Q: The target is a DUF4054 domain-containing protein from Lactobacillus.

Target sequence: MDDLQDMLNAVKQLSPDLTSKLSDDALNGLLTNAYQIAMADGFPKLAKNNDGETIKARDMATQYLALHLITINKAMGDGGANVTSEQVSVLKRTYADVSKLNLFQRSPWGQLYLWLYNLYGNGSITRYGLVQH

Starting nanobody, numbered sequentially along its chain: QVQLQESGGGLVQAGGSLRLSCAASAAVSDLIFVGWYRQAPGKERAAAAAAFVGGITLAADSVKGRFTISRDNAKNTVYLQMNSLKPEDTAVYYCAALRRSDPSQMYWGQGTQVTVSS

The two are predicted to dock like this:
């Protein structure tokens, strides 16, 4: 509950324009769904950044995914109010497709989620060959 | 709307350092994300380092401990300090940013070449 309230406040601060037309209940539902996806994507609750500082990696990923989902639903004329199990299933199929993740590239928030996924999520293992020494 | 212009690239010997600059036409305080991406010849563009709103910075494992990102709000500029450069760091480096006021669009610079000779 406390973490959800903090995440609610964080997404409103990150993008007032995207979130201003949604009720707190709709945002809470969206954040809950996005949190489950981020867990399944392998995001740890805590991670170390480049300077050794602890960051809340799962919370950051959840916020970005939620804003991405609002953005893609808004582009489809829904305004981002409802995230369905169908939309969650599309994200899962997109991850299973090695050729990729076009859904995430459809908004800047999705691109930020993908960035974190490749650093702290399951993508850090899967994308080994894309980042060479 | 937002223009990003990279500078500071060039030729450097392995072990050397460079500082890349990304000048933004919008206030840096309006940027909730600034990232540096790089594209080596024949490879896909890959993320190198990023700065998020709230002062959090991240770097890819291949550059961790060597690259540092920072902001100068007074100059509307974001920097990438690149130390201990390796030939594998040879690439075109792109600055990318996401605005709070226009979060639907990622803005990209034109790129700056970094070449690290052995």
């Amino acid at each position: 509950m406390d973490d959800l309230q903090d995440m609610l406040n964080a997404v409103k601060q990150l993008s007032p324009d995207l979130t201003s037309k949604l009720s707190d209940d709709a945002l809470n539902g969206l954040l809950t769904n996005a949190y489950q996806i981020a867990m399944a994507d392998g995001f740890p609750k805590l991670a170390k950044n480049n300077d050794g500082e602890t960051i809340k990696a799962r919370d950051m990923a959840t916020q970005y995914l939620a804003l991405h989902l609002i953005t893609i639903n808004k582009a489809m004329g829904d305004g981002g109010a409802n995230v369905t199990s169908e939309q969650v299933s599309v994200l899962k199929r997109t991850y299973a497709d090695v050729s990729k993740l076009n859904l995430f590239q459809r908004s800047p928030w999705g691109q930020l989620y993908l960035w974190l996924y490749n650093l702290y999520g399951n993508g850090s293992i899967t994308r080994y060959g894309l980042v060479q020494h | 709307q937002v223009q990003l212009q990279e500078s500071g690239g060039g030729l450097v010997q392995a072990g050397g350092s460079l500082r890349l600059s990304c000048a933004a036409s919008a206030a840096v305080s309006d940027l909730i994300f600034v990232g540096w991406y790089r594209q080596a010849p024949g490879k896909e563009r890959a993320a190198a380092a990023a700065a998020f709103v709230g002062g959090i910075t991240l770097a890819a494992d291949s550059v961790k401990g060597r690259f540092t990102i920072s902001r100068d709000n007074a100059k509307n500029t974001v920097y990438l300090q690149m130390n201990s450069l390796k030939p594998e760091d040879t690439a075109v480096y792109y600055c990318a940013a996401l605005r709070r006021s226009d979060p639907s669009q990622m803005y990209w610079g034109q790129g700056t070449q970094v070449t690290v000779s052995s």

All structures and outcomes here are model predictions, untested by experiment.

Q: What does the first round's swap, p.Gln105Arg in the binder's CDR3, do?

A: It is computed to be unfavorable. The swap adds a positive charge, but neither version settles into a reliable position on the target, so no contact explains the result.

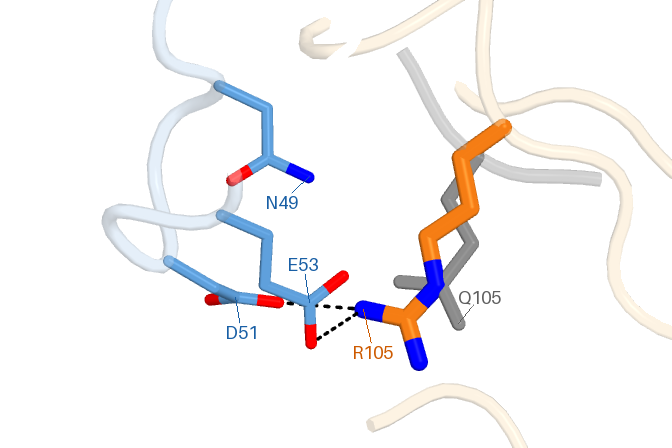
The p.Gln105Arg swap near target Asn49, Asp51 and Glu53, with the old binder overlaid on the new pose (old side chain gray, new orange, target residues blue). The close-ups each come from a single predicted structure, whose polar contacts are dashed; the text goes by what most predictions agree on, which may be fewer bonds.

Q: What about p.Ser101Thr, in the same loop?

A: This is also computed to be unfavorable. Threonine keeps the hydroxyl and adds a methyl group, and the binding mode remains uncertain.

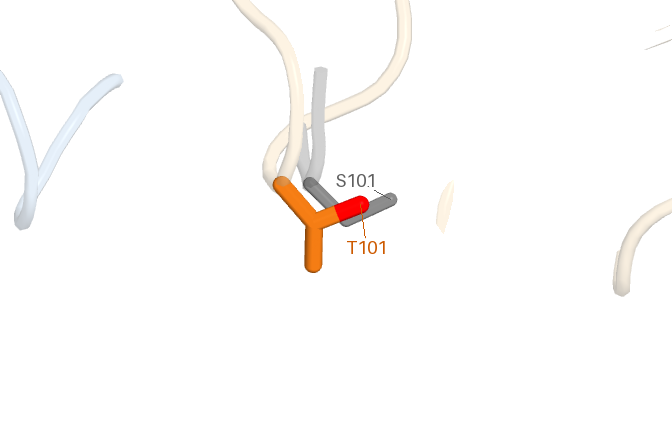
The p.Ser101Thr swap, with no target residue close enough to draw.

Q: And p.Ala50Ser with p.Thr57Ser, in CDR2?

A: Together they are computed to be unfavorable. One adds a hydroxyl and the other removes a methyl, but their effects can't be separated, and no dependable interface appears.

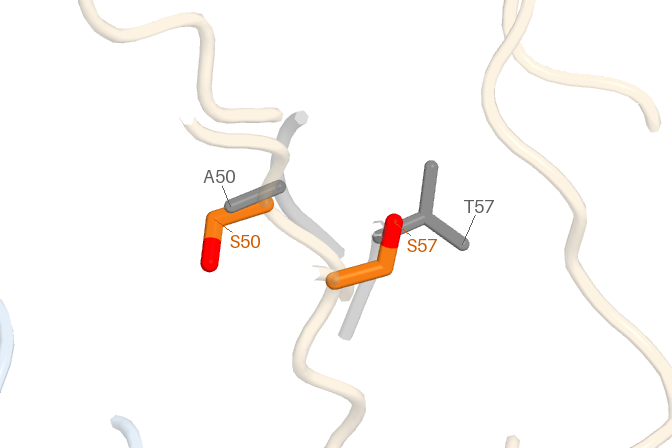
The p.Ala50Ser and p.Thr57Ser swaps, old binder overlaid on the new pose, with no target residue nearby.

Q: How does p.Phe33Leu in CDR1 fare?

A: Trading the aromatic ring for a smaller aliphatic side chain is computed to be unfavorable. With both placements in doubt, no particular contact can be blamed.

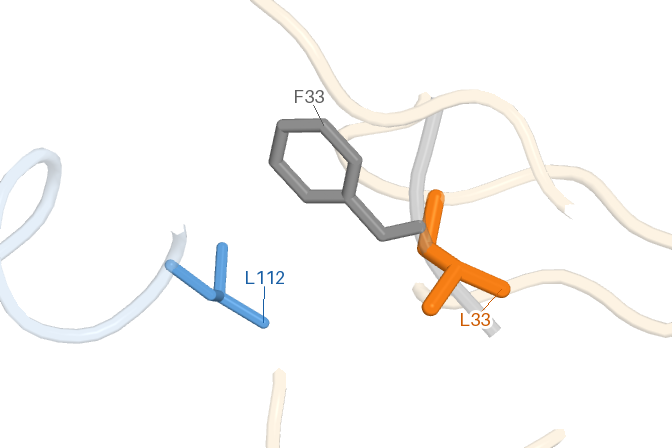
The p.Phe33Leu swap beside target Leu112.

Q: What happens with p.Leu98Asp in CDR3?

A: The computed effect is unfavorable. A hydrophobic side chain becomes an acid, which is costly to bury, though the models are too uncertain to say whether that matters here.

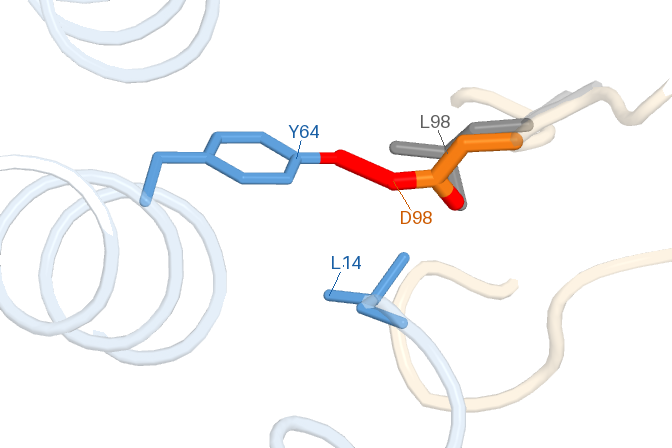
The p.Leu98Asp swap near target Leu14 and Tyr64, old binder overlaid on the new pose.

Q: And p.Leu58Met in CDR2?

A: It too is computed to be unfavorable. Methionine is still hydrophobic but more flexible, and the nanobody still finds no clear site.

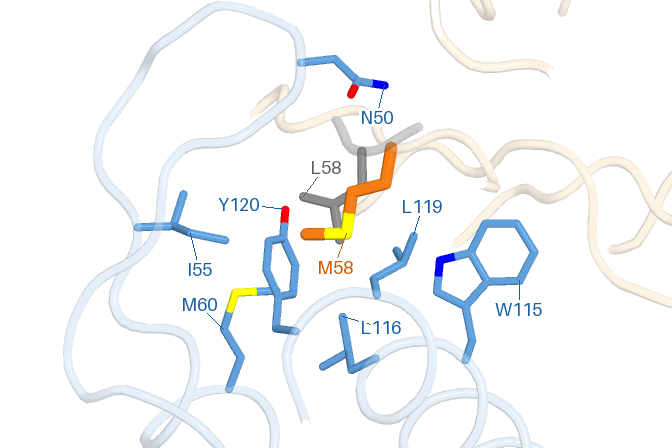
The p.Leu58Met swap among target residues including Trp115, Leu119 and Tyr120.

Q: What does p.Arg100Tyr do in CDR3?

A: Tyrosine there is computed to be unfavorable. A positive charge gives way to a hydroxyl-bearing ring, with no trustworthy contacts to compare.

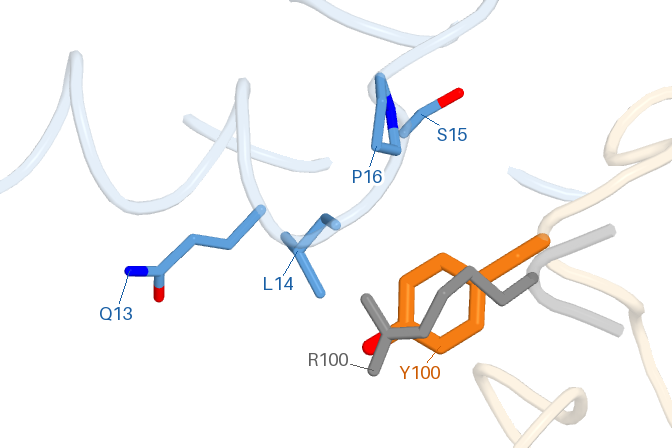
The p.Arg100Tyr swap near target Gln13, Leu14, Ser15 and Pro16.

Q: And p.Arg100Phe?

A: Again the result is computed to be unfavorable. The ring does not resolve the binding mode with or without its hydroxyl, and the incumbent is still the starting nanobody.

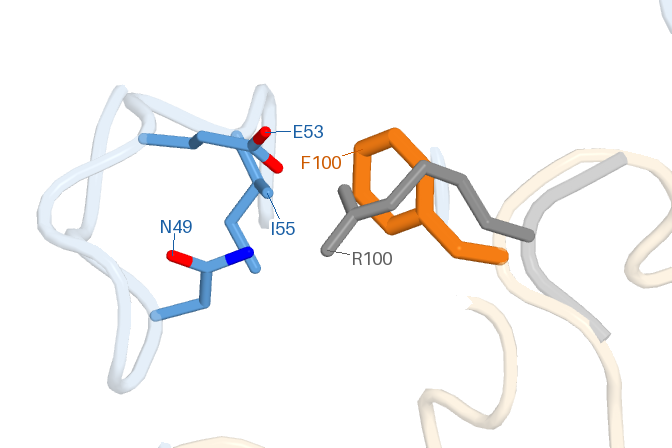
The p.Arg100Phe swap near target Asn49, Glu53 and Ile55, old binder overlaid on the new pose.

Q: What comes of p.Val53Ala with p.Ile56Lys, in CDR2?

A: The pair is computed to be unfavorable. The loop becomes less hydrophobic and gains a charge, but its placement stays unsettled and neither swap can be singled out.

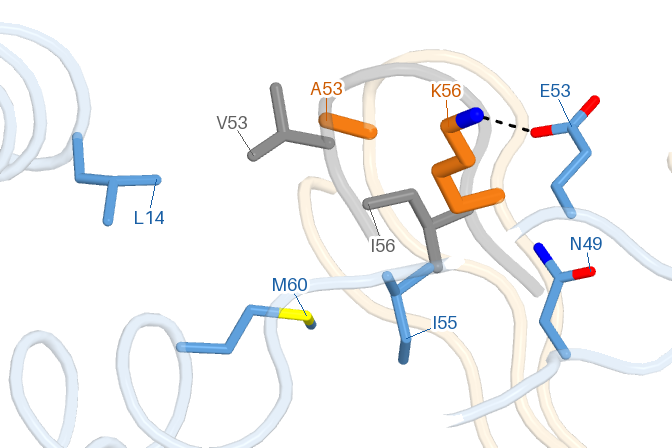
The p.Val53Ala and p.Ile56Lys swaps near target residues including Leu14, Ile55 and Met60.

Q: What about p.Arg99Trp in CDR3?

A: It is computed to be strongly favorable, and this design becomes the incumbent. The nanobody now takes a definite position on the target, yet its Trp99 makes no consistent contact there, so direct contacts don't explain the gain. The large ring, or the removal of a charge, may help CDR3 adopt a shape that fits.

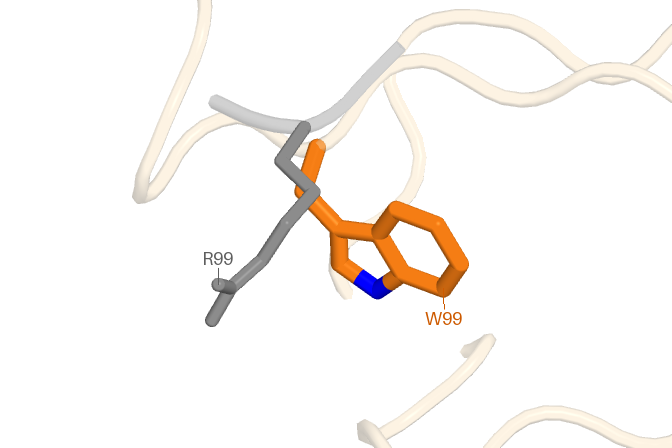
The p.Arg99Trp swap, with no target residue close enough to draw.

Q: How does p.Leu98Phe, next door, compare with that incumbent?

A: It is computed to be strongly unfavorable. Binder Leu98 rests against target Pro108, Trp109 and Leu112, and phenylalanine meets the same residues. The unchanged partners leave the cause open, though a rigid ring may fit this hydrophobic patch less well than a smaller, branched side chain.

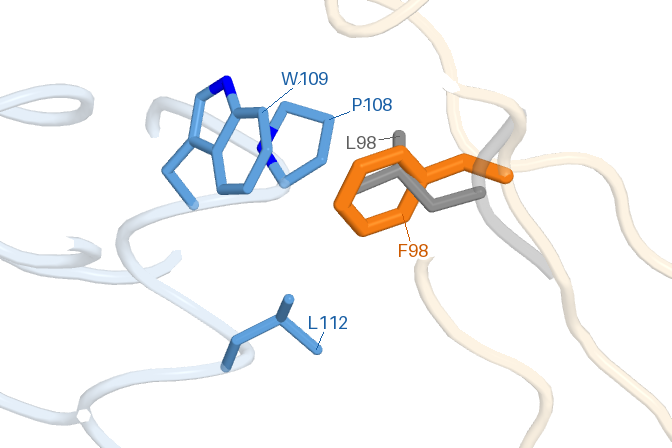
The p.Leu98Phe swap against target Pro108, Trp109 and Leu112.

Q: And p.Ser104Gly, further along CDR3?

A: This swap is computed to be favorable and is carried forward. Serine and glycine both only graze target Pro108, and the differences lie elsewhere. Binder Pro103 gains contact with target Leu18 and a backbone hydrogen bond to target Trp109, while binder Met106 reaches target Gln111. Binder Phe52 loses touch with target Met60. Glycine allows backbone angles that other residues resist, which may let its neighbors settle against the target.

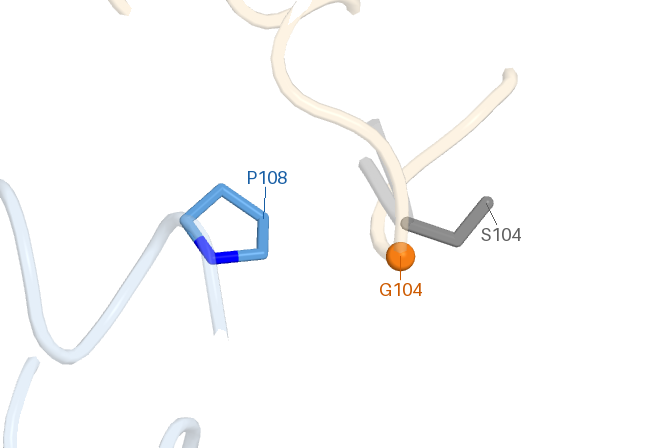
The p.Ser104Gly swap beside target Pro108.

Q: What do p.Ile56Val and p.Ala59Leu do together in CDR2?

A: Their computed effect is strongly unfavorable. Valine keeps isoleucine's partners, target Ile55 and Met60. Binder Ala59 only brushes target Asn50 and Leu119, whereas leucine presses against Asn50 and hydrogen-bonds to it through its own backbone. Binder Phe52 regains target Met60, but binder framework residue Tyr37 loses its hydrogen bond to target Trp115.

The nanobody may be shifting in a way that costs more than the new contacts return. Neither swap is tried alone, so the responsibility can't be divided.

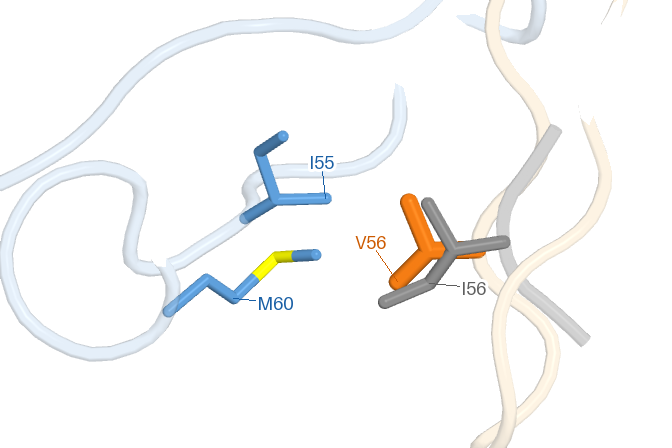
The p.Ile56Val swap against target Ile55 and Met60.

Q: What about p.Ile32Glu in CDR1?

A: Glutamate is computed to be strongly unfavorable. Binder Ile32 lies against target Leu14 and Trp109, while the acid instead contacts target Tyr64 and hydrogen-bonds to it. Binder Phe52 picks up target Leu116, but binder Lys64 leaves target Asn50, binder Pro103 leaves target Leu18, and binder Arg100 loses its hydrogen bond to the backbone of target Gln13. A charge probably suits this hydrophobic spot poorly, and the new bond does not appear to compensate.

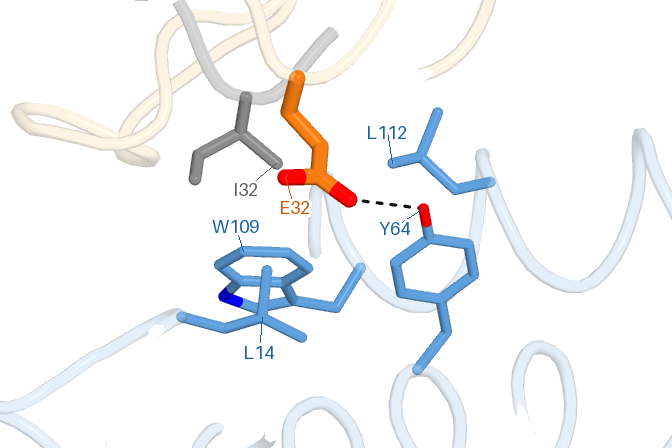
The p.Ile32Glu swap among target Leu14, Tyr64, Trp109 and Leu112.

Q: How does p.Phe52Met in CDR2 turn out?

A: This round is computed to be strongly unfavorable. Binder Phe52 nestles against target Tyr64, Leu112 and Trp115, and with methionine the nanobody no longer has a reliable placement at all. Hydrophobicity alone seems insufficient: a flat, rigid ring probably anchors the binder among these aromatic residues better than a flexible chain.

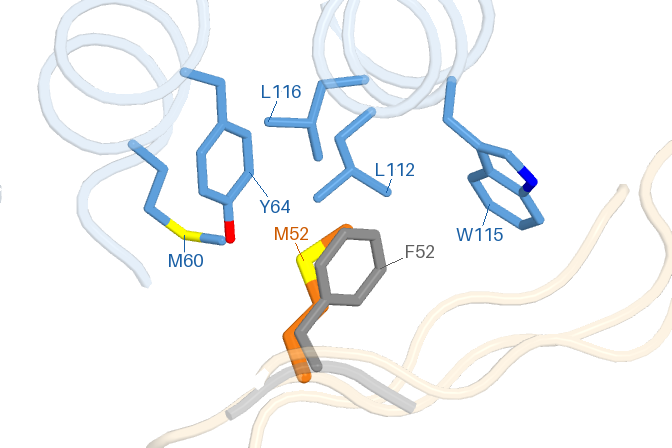
The p.Phe52Met swap among target Met60, Tyr64, Leu112, Trp115 and Leu116.

Q: And p.Val53Pro in CDR2 with p.Gln105Arg in CDR3?

A: The combination is computed to be favorable, and both swaps are kept. Binder Val53 hardly reaches target Leu14, whereas proline sits against it and may also stiffen the loop. At binder position 105, arginine only skims target Pro108, as glutamine does. Binder Pro103 loses its packing with target Trp109 but retains the backbone hydrogen bond.

The proline contact is a plausible explanation, but neither swap is isolated on this incumbent. The unfavorable result for p.Gln105Arg alone comes from a design without a settled interface, so it may not carry over.

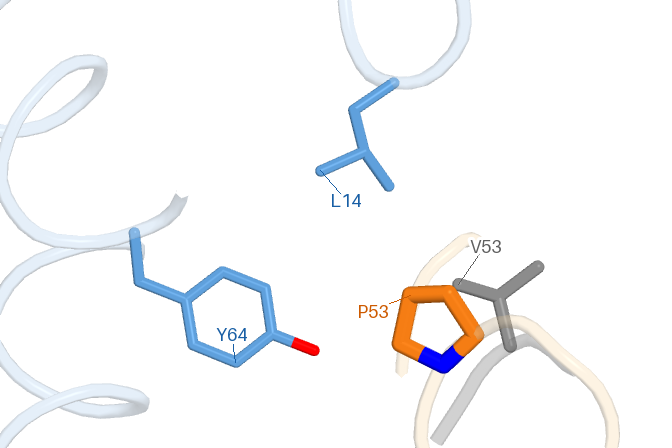
The p.Val53Pro swap near target Leu14 and Tyr64.

Q: Which design is best overall?

A: The one carrying p.Val53Pro, p.Arg99Trp, p.Ser104Gly and p.Gln105Arg. It is computed to be far more favorable than the start, with a confidently predicted interface.

Its sequence is: QVQLQESGGGLVQAGGSLRLSCAASAAVSDLIFVGWYRQAPGKERAAAAAAFPGGITLAADSVKGRFTISRDNAKNTVYLQMNSLKPEDTAVYYCAALWRSDPGRMYWGQGTQVTVSS

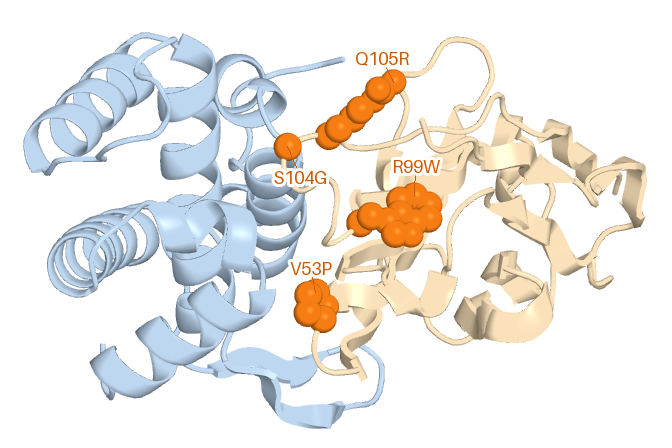
The whole final complex, target pale blue and binder pale orange, with side chains that differ from the start as orange spheres.

Q: What does this target want from a binder?

A: The predictions favor hydrophobic coverage of a mostly helical surface. Target Trp115 is central, meeting binder Phe33, Tyr37, Ala47, Ala50 and Phe52, with Tyr37 also supplying a hydrogen bond. Position 52 appears to need an aromatic ring, while binder positions 32 and 98 favor branched aliphatic side chains beside target Trp109.

Around this core, binder Pro53 covers target Leu14, binder Ile56 meets target Ile55 and Met60, and binder Leu58 meets target Leu119 and Tyr120. In CDR3, Arg100 hydrogen-bonds to the backbone of target Gln13 and Leu14, and Pro103 and Met106 add packing. Tryptophan at 99 and glycine at 104 are favored too, possibly for the loop shape they allow.

The predictions argue against an acid at binder position 32, methionine at 52, phenylalanine at 98, and valine at 56 combined with leucine at 59. They also warn against judging a swap by a new hydrogen bond when established contacts are lost elsewhere.